Substitutions in a nanobody against a clostridial ubiquitin-like domain

The target was a ubiquitin-like domain-containing protein from Clostridia.

Target sequence: METIIVELFVPATSSTFDFQLPSTGRVCDIVNEIIRILEATQQNLQFDKELPVLCDLEHGRSLNPAAFIAQTGIHDGSRLMLI

Starting nanobody, numbered sequentially along the chain: EVQLVESGGGLVQAGDSLRLSCTASGRTISTDIIAWFRQAPGKEREFVSVIMVSSGRSDYADSVRGRFSISADSAKNTVYLQMNSLKPEDTAVYYCAVVRGPGSSGSGGFLDADHWGQGTQVTVSS

Predicted starting complex, target first:
Amino acid sequence: METIIVELFVPATSSTFDFQLPSTGRVCDIVNEIIRILEATQQNLQFDKELPVLCDLEHGRSLNPAAFIAQTGIHDGSRLMLI
Amino acid sequence: EVQLVESGGGLVQAGDSLRLSCTASGRTISTDIIAWFRQAPGKEREFVSVIMVSSGRSDYADSVRGRFSISADSAKNTVYLQMNSLKPEDTAVYYCAVVRGPGSSGSGGFLDADHWGQGTQVTVSS
Repeated sequence: METIIVELFVPATSSTFDFQLPSTGRVCDIVNEIIRILEATQQNLQFDKELPVLCDLEHGRSLNPAAFIAQTGIHDGSRLMLI
Repeated sequence: EVQLVESGGGLVQAGDSLRLSCTASGRTISTDIIAWFRQAPGKEREFVSVIMVSSGRSDYADSVRGRFSISADSAKNTVYLQMNSLKPEDTAVYYCAVVRGPGSSGSGGFLDADHWGQGTQVTVSS
């Protein structure tokens, strides 16, 4: 299955990570999986009840959670932020 | 094209408050993501806080969470950093910048080094 590798800044950790994301599926599902991984691997990290937003830093805008990842223009090497 | 100017720094006592301003020129920042960084002498630049101006969504480094508050006033093309309960450890030059993806520098990895301004000095005495 085809995947892409992105650079993800997570302000809550003050860190940037490389994430391997599927090239298919909806943004919201991808965000939920990212949250699951971060909460499992980072000490004392919990996201609040409000779902964080995935932002495309190259274009300075948030991604629509209902969109498919293929529709977003996100590619290998994209720079994203989870806020 | 956008230029950001930091101001509001000064010398204060531990426990005091100070508000920094980050004023933009060249274009409006209403759709930008703006962050504050700081650099103490002999240390790497570190992330302090970020705001998505369009929504007001914000976050903070753990070392300042609960003490600092970031906000934006789009009408004044300005982002503020309200710093409360200041500690000597907060002593640094504070910079604001437009977030354009991970940077290549070692100072938090988020921005092009070419876009750093002169910053504003905050000194907290004990």

All structures and binding outcomes described here were predicted by computation, and none was measured in an assay.

The first candidate, P102L in the binder's CDR3, was a better predicted binder than the starting design. Proline had rested against the target's Glu7, Thr16 and Arg79, with a backbone hydrogen bond to Arg79. Leucine gave up Thr16, kept the rest and reached the target's Phe9 and Leu57. Covering those two hydrophobic side chains probably outweighed a few contacts lost elsewhere. This candidate became the parent sequence, the basis for further substitutions.

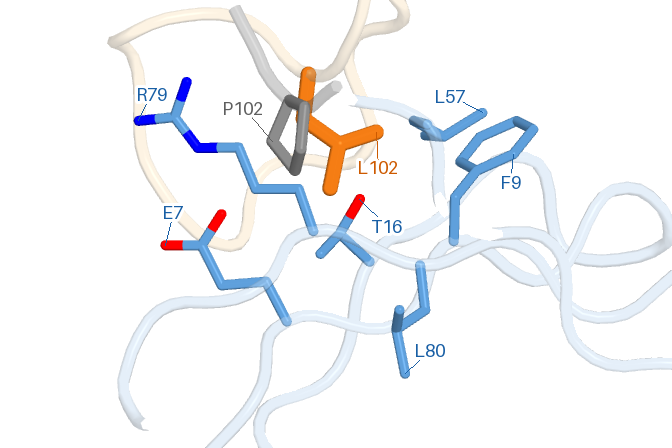
P102L beside the target's Glu7, Phe9, Thr16, Leu57 and Arg79, with the old side chain gray, the new one orange and target residues blue. These views use one predicted model apiece and draw its polar contacts as dashes; the discussion ignores those that don't recur across predictions.

M52V, in CDR2, was predicted to bind more weakly. Methionine had spanned the target's Cys55 and Ile83, whereas the shorter valine reached only Ile83. The binder's Arg57 also lost a hydrogen bond to the backbone of the target's Leu51. Despite gains elsewhere, methionine's reach seemed to matter, and it was kept.

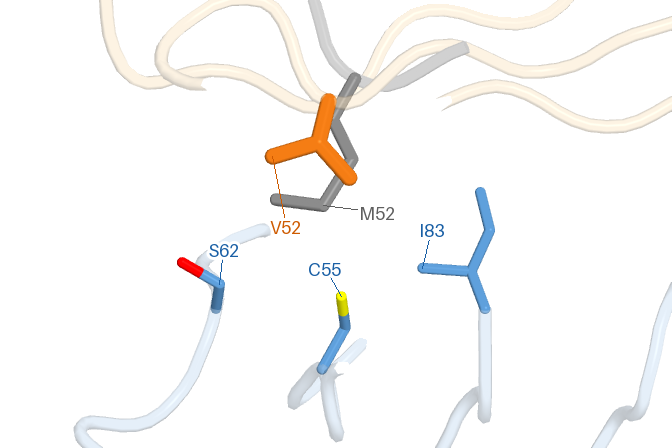
M52V with the target's Cys55, Ser62 and Ile83.

G101P, in CDR3, was far inferior by the score. Glycine had only grazed the target's Leu57, yet with proline the complex could not be modelled reliably. Proline restricts the backbone and may have ruled out a loop shape that glycine allowed.

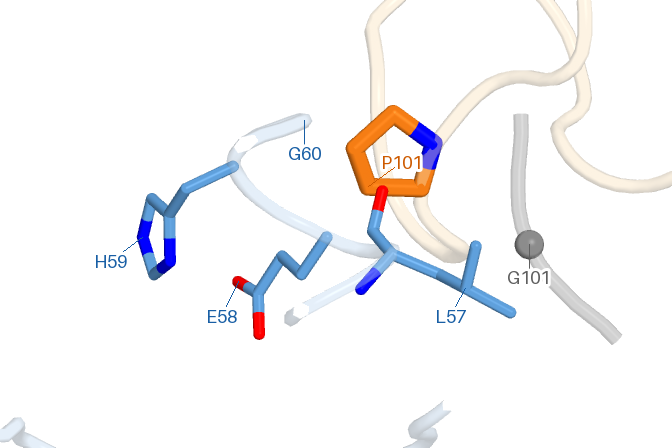
G101P laid onto the parent's pose, near the target's Leu57, Glu58, His59 and Gly60.

Further along CDR3, L111F was predicted to be harmful. Both side chains met the target's Phe9, but with phenylalanine the binder's Leu102 no longer nestled against the target's Arg79. The larger ring may have nudged the loop out of place.

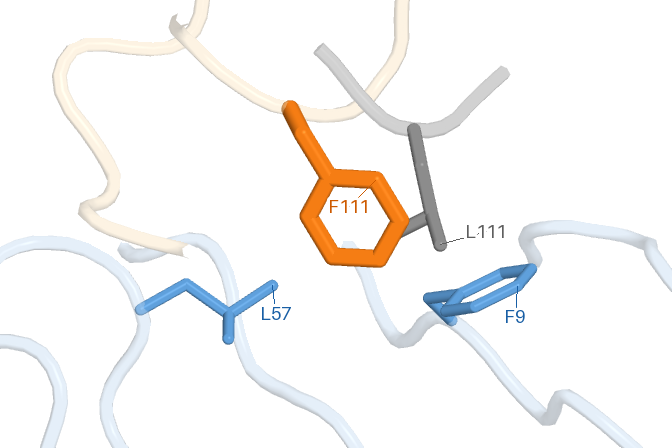
L111F with the target's Phe9 and Leu57.

V50I, in CDR2, gave a poorer predicted binder. Isoleucine touched the same target residues as valine, Pro11 and Met81, and some contacts were added elsewhere, so the contacts did not explain the decline. Perhaps the extra carbon crowded a space that valine already filled.

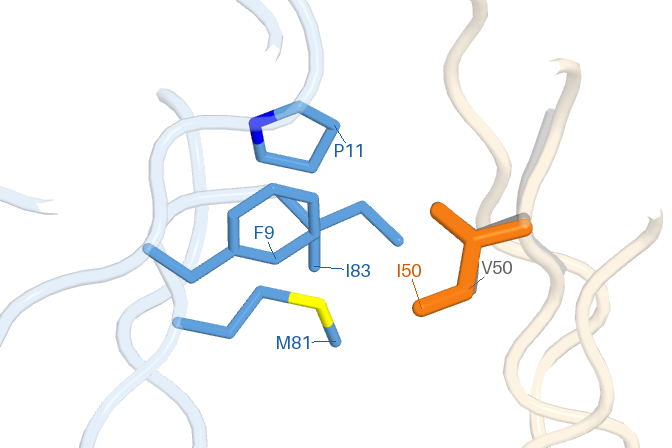
V50I with the target's Phe9, Pro11, Met81 and Ile83.

The CDR3 substitution G109Y was predicted to weaken binding greatly. Glycine had lain lightly along the target's Phe9 and the strand from Ser14 to Thr16, while tyrosine found no lasting partner. That close approach probably left no room for a ring.

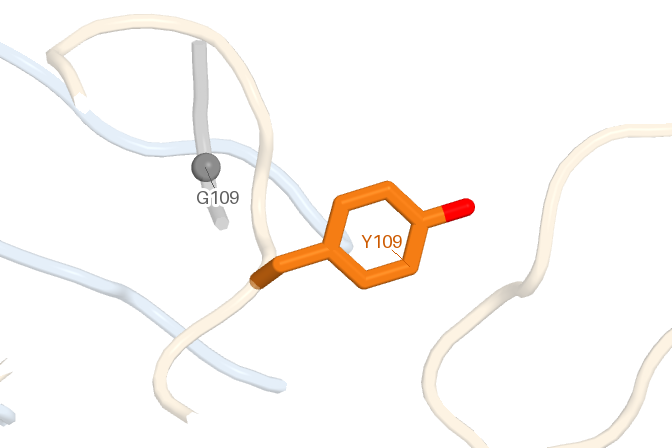
G109Y with the parent laid onto the new pose and no target residue close enough to draw.

V99K, also in CDR3, was far inferior by the score. Lysine leaned on the target's Leu57, which valine had merely brushed, but the binder shifted. Its Leu102 left the target's Glu7 and Arg79, and its Leu111 left Phe9. A long, charged side chain apparently suited this hydrophobic spot badly.

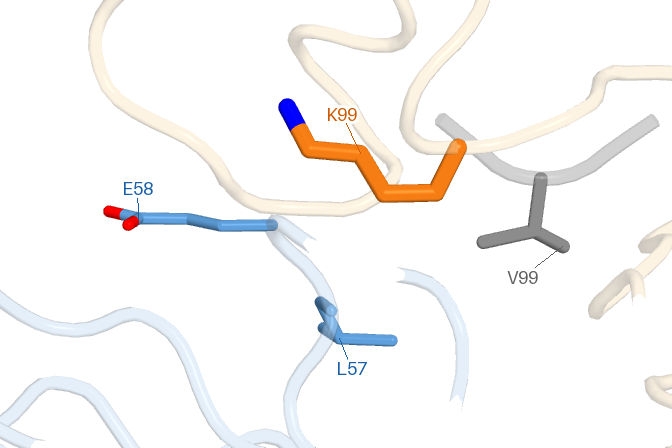
V99K with the target's Leu57 and Glu58.

L111H was predicted to bind more weakly than the parent sequence. Histidine lost leucine's hold on the target's Phe9, and the binder's Leu102 came away from both Phe9 and Leu57. This suggested that the two leucines worked together, in a way that a polar ring could not support.

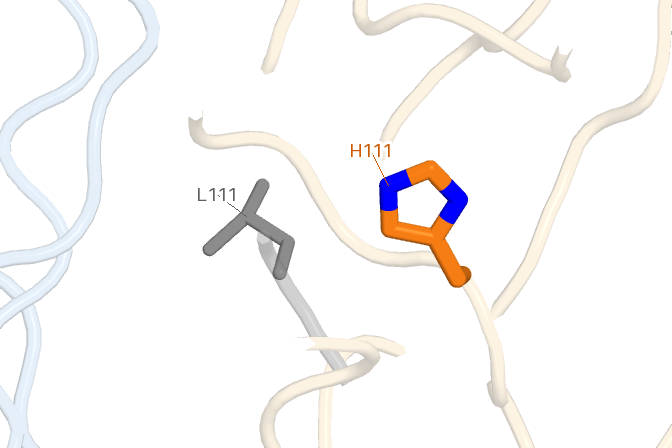
L111H with the parent laid onto the new pose and no target residue within drawing range.

G108A, in CDR3, was a poorer predicted binder. Neither residue touched the target consistently, so direct contacts offered no explanation. Glycine can adopt backbone angles that are costly for alanine, and the loop may have needed them.

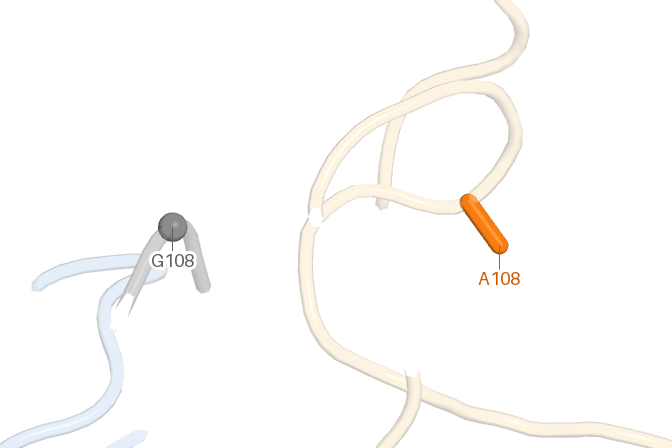
G108A with the parent laid onto the new pose and no target residue near enough to show.

V50Y was predicted to be very harmful. Valine had fitted against the target's Pro11 and Met81, but tyrosine yielded no dependable binding arrangement. A bulky ring was plausibly too much for a site where even isoleucine had fared worse.

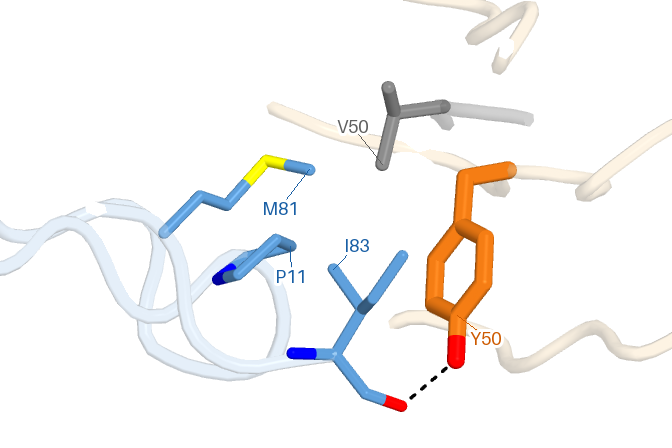
V50Y with the target's Pro11, Met81 and Ile83.

L102I was predicted to bind more tightly. Isoleucine retained the target's Glu7, Phe9, Leu57 and Arg79 and added Thr16, although the backbone hydrogen bond to Arg79 dropped out. Branching closer to the backbone may have spread the same hydrophobic bulk more evenly over these strands. The Ile102 candidate was carried forward as the parent sequence.

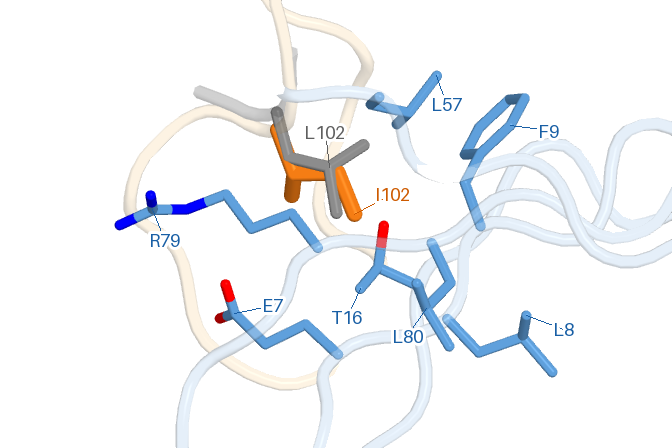
L102I with the target's Glu7, Leu8, Phe9, Thr16, Leu57 and Arg79.

In CDR1, T31N was predicted to be harmless, though no improvement. Threonine and asparagine, both small and polar, only skimmed the target's Gly60. The interface seemed indifferent to the exchange, and threonine stayed.

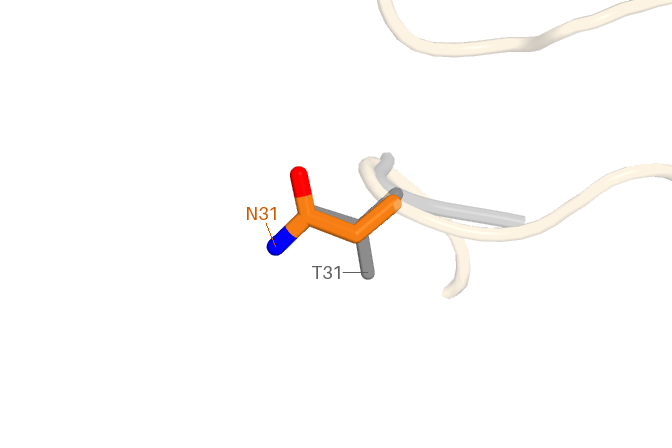
T31N, with no target residue close enough to draw.

I33F, also in CDR1, was about level by the score. Phenylalanine kept isoleucine's contacts with the target's Gly60 and Met81 and added Cys55 and Arg61. Meanwhile the binder's Met52 traded the target's Cys55 and Ile83 for Ser62, and its Val50 lost Pro11. The ring appeared to gain at its neighbours' expense, and it was not adopted.

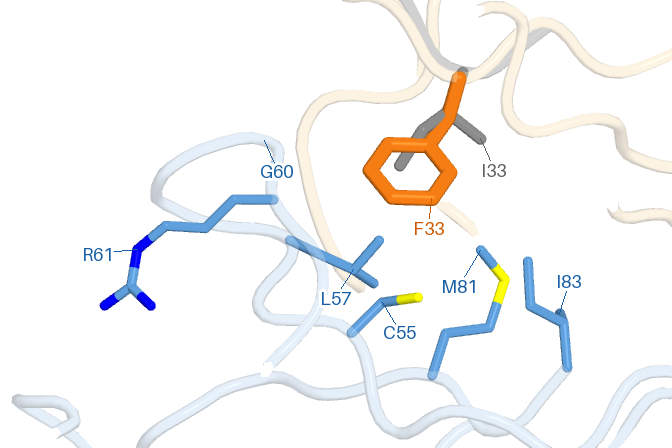
I33F with the target's Cys55, Gly60, Arg61 and Met81.

V50L gave a much poorer predicted binder. Valine's fit against the target's Pro11 and Met81 gave way to a complex too uncertain to interpret. Leucine is hydrophobic too, so size and shape were the likelier problem, as with isoleucine and tyrosine.

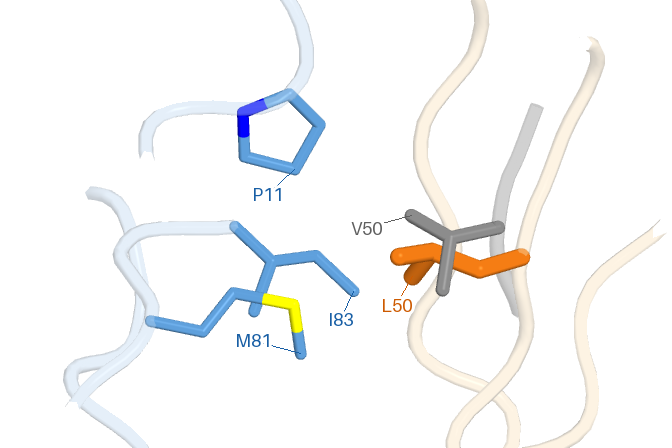
V50L with the target's Pro11, Met81 and Ile83.

G109A was predicted to bind far more weakly. Glycine's faint contacts with the target's Phe9 and Ser14 disappeared, and the binder's Leu111 also lost Phe9. Taken with the tyrosine result, this suggested that even a methyl group prevented the loop from lying close to the target.

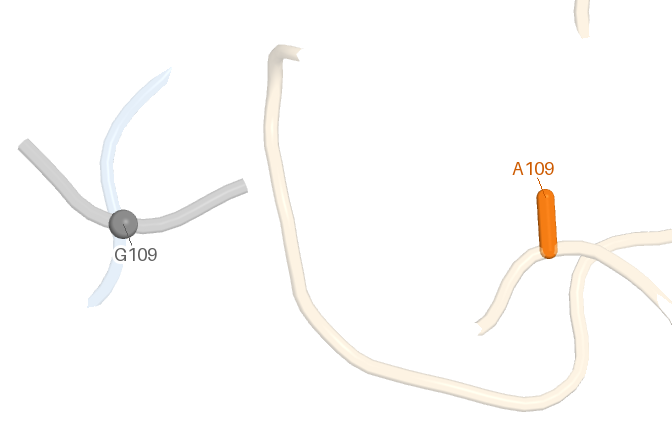
G109A with the parent laid onto the new pose and no target residue within drawing range.

T31K was far inferior by the score. Like threonine, lysine hardly met the target's Gly60, and the only other change was a new contact between the binder's Met52 and the target's Ser62. The contacts left the drop unexplained. Since asparagine had been tolerated, lysine's charge or length might have been responsible.

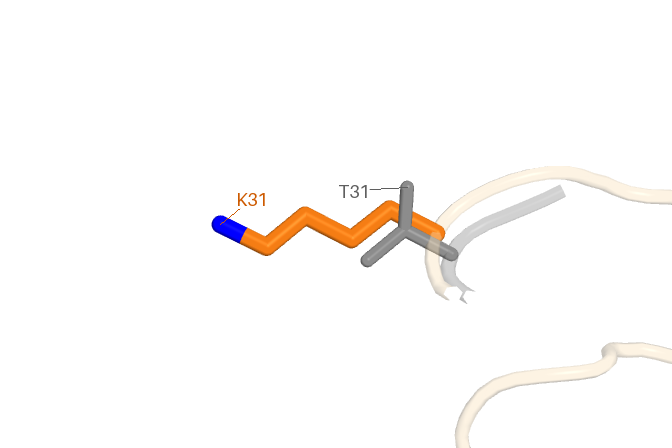
T31K, with no target residue near enough to show.

L111Y was a poorer predicted binder. Tyrosine did not keep leucine's contact with the target's Phe9. The binder's Ile102 also lost the target's Glu7 and Phe9, and its Val50 lost Met81. Once more, a ring here seemed to unsettle the surrounding interface.

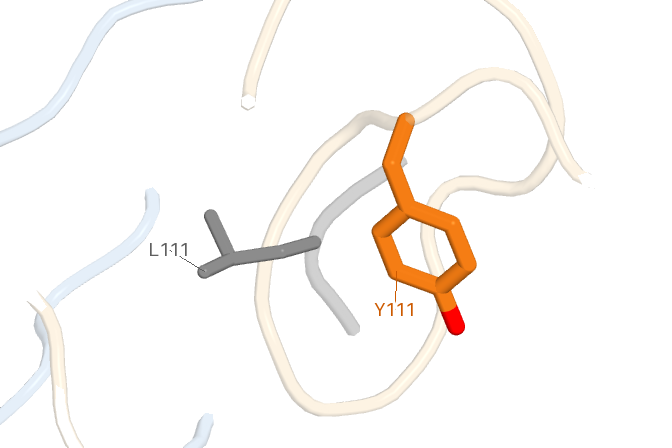
L111Y with the parent laid onto the new pose and no target residue close enough to draw.

L111N was predicted to be strongly harmful. Asparagine is near leucine in size but polar, and it let go of the target's Phe9, while the binder's Ile102 lost the target's Glu7, Thr16 and Arg79. Together with the three ring substitutions, this implied a need for both leucine's shape and its hydrophobicity.

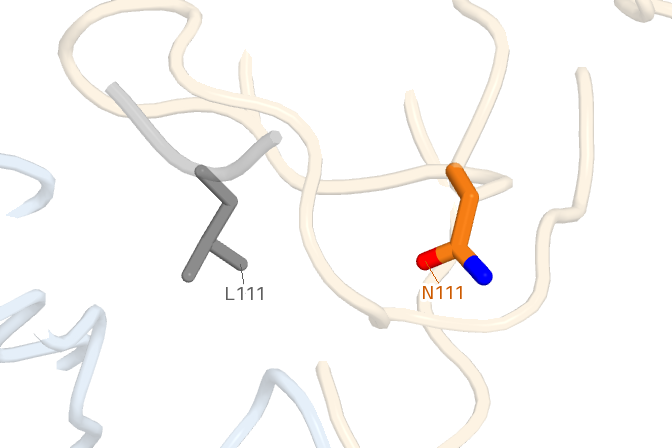
L111N with the parent laid onto the new pose and no target residue within drawing range.

F110G, in CDR3, was superior by the score. Phenylalanine had made only glancing contact with the target's Thr16, as did glycine, but the binder's Ile102 now formed the backbone hydrogen bond to the target's Arg79. Removing a large, little-used side chain may have let the loop settle closer. This substitution was kept.

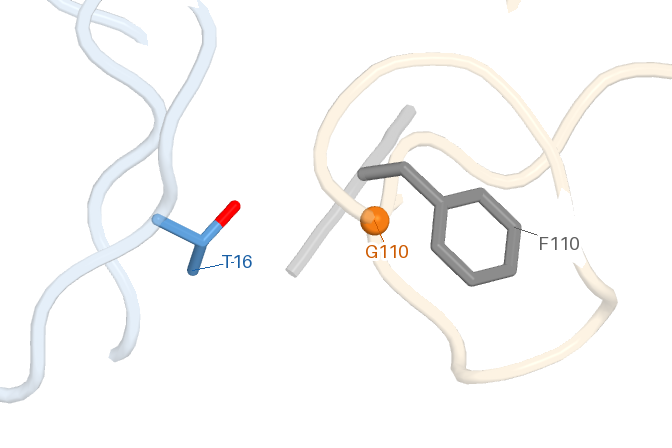
F110G with the target's Thr16.

That candidate was the best overall. It differed from the start by P102I/F110G, was a far better predicted binder and had a confidently modelled interface.

Final sequence: EVQLVESGGGLVQAGDSLRLSCTASGRTISTDIIAWFRQAPGKEREFVSVIMVSSGRSDYADSVRGRFSISADSAKNTVYLQMNSLKPEDTAVYYCAVVRGIGSSGSGGGLDADHWGQGTQVTVSS

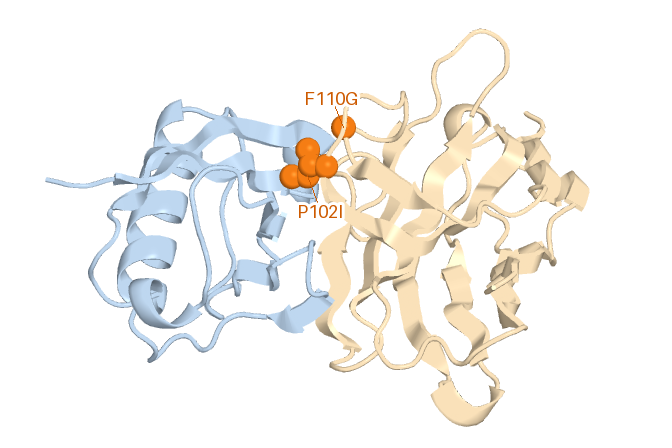
The final complex, with the target pale blue, the binder pale orange and the side chains that differ from the start as orange spheres.

The predictions favored a binder that covered the target's Phe9 and its surroundings with well-fitted aliphatic side chains. Isoleucine did best among the residues tried at binder position 102, touching the target's Glu7, Leu8, Phe9, Thr16, Leu57 and Arg79 and bonding to Arg79 through its backbone. Leucine was preferred at 111 against Phe9, compact valine at 50 against Pro11 and Met81, and the longer methionine at 52 against Cys55, Arg61 and Ile83. Position 33, over the target's Met81, accepted isoleucine or phenylalanine. The binder's Phe47, Arg57 and Asp59 completed the interface, the first and last at the target's Pro11 and the arginine at Val53 and Ile83, but they were never varied.

The predictions also favored glycine at binder positions 101, 108, 109 and 110, probably to let CDR3 lie close, with Gly109 making a backbone hydrogen bond to the target's Thr16 in the final model. They argued against replacing those glycines, enlarging Val50, shortening Met52, putting a ring or a polar residue at 111, or placing lysine at 31 or 99.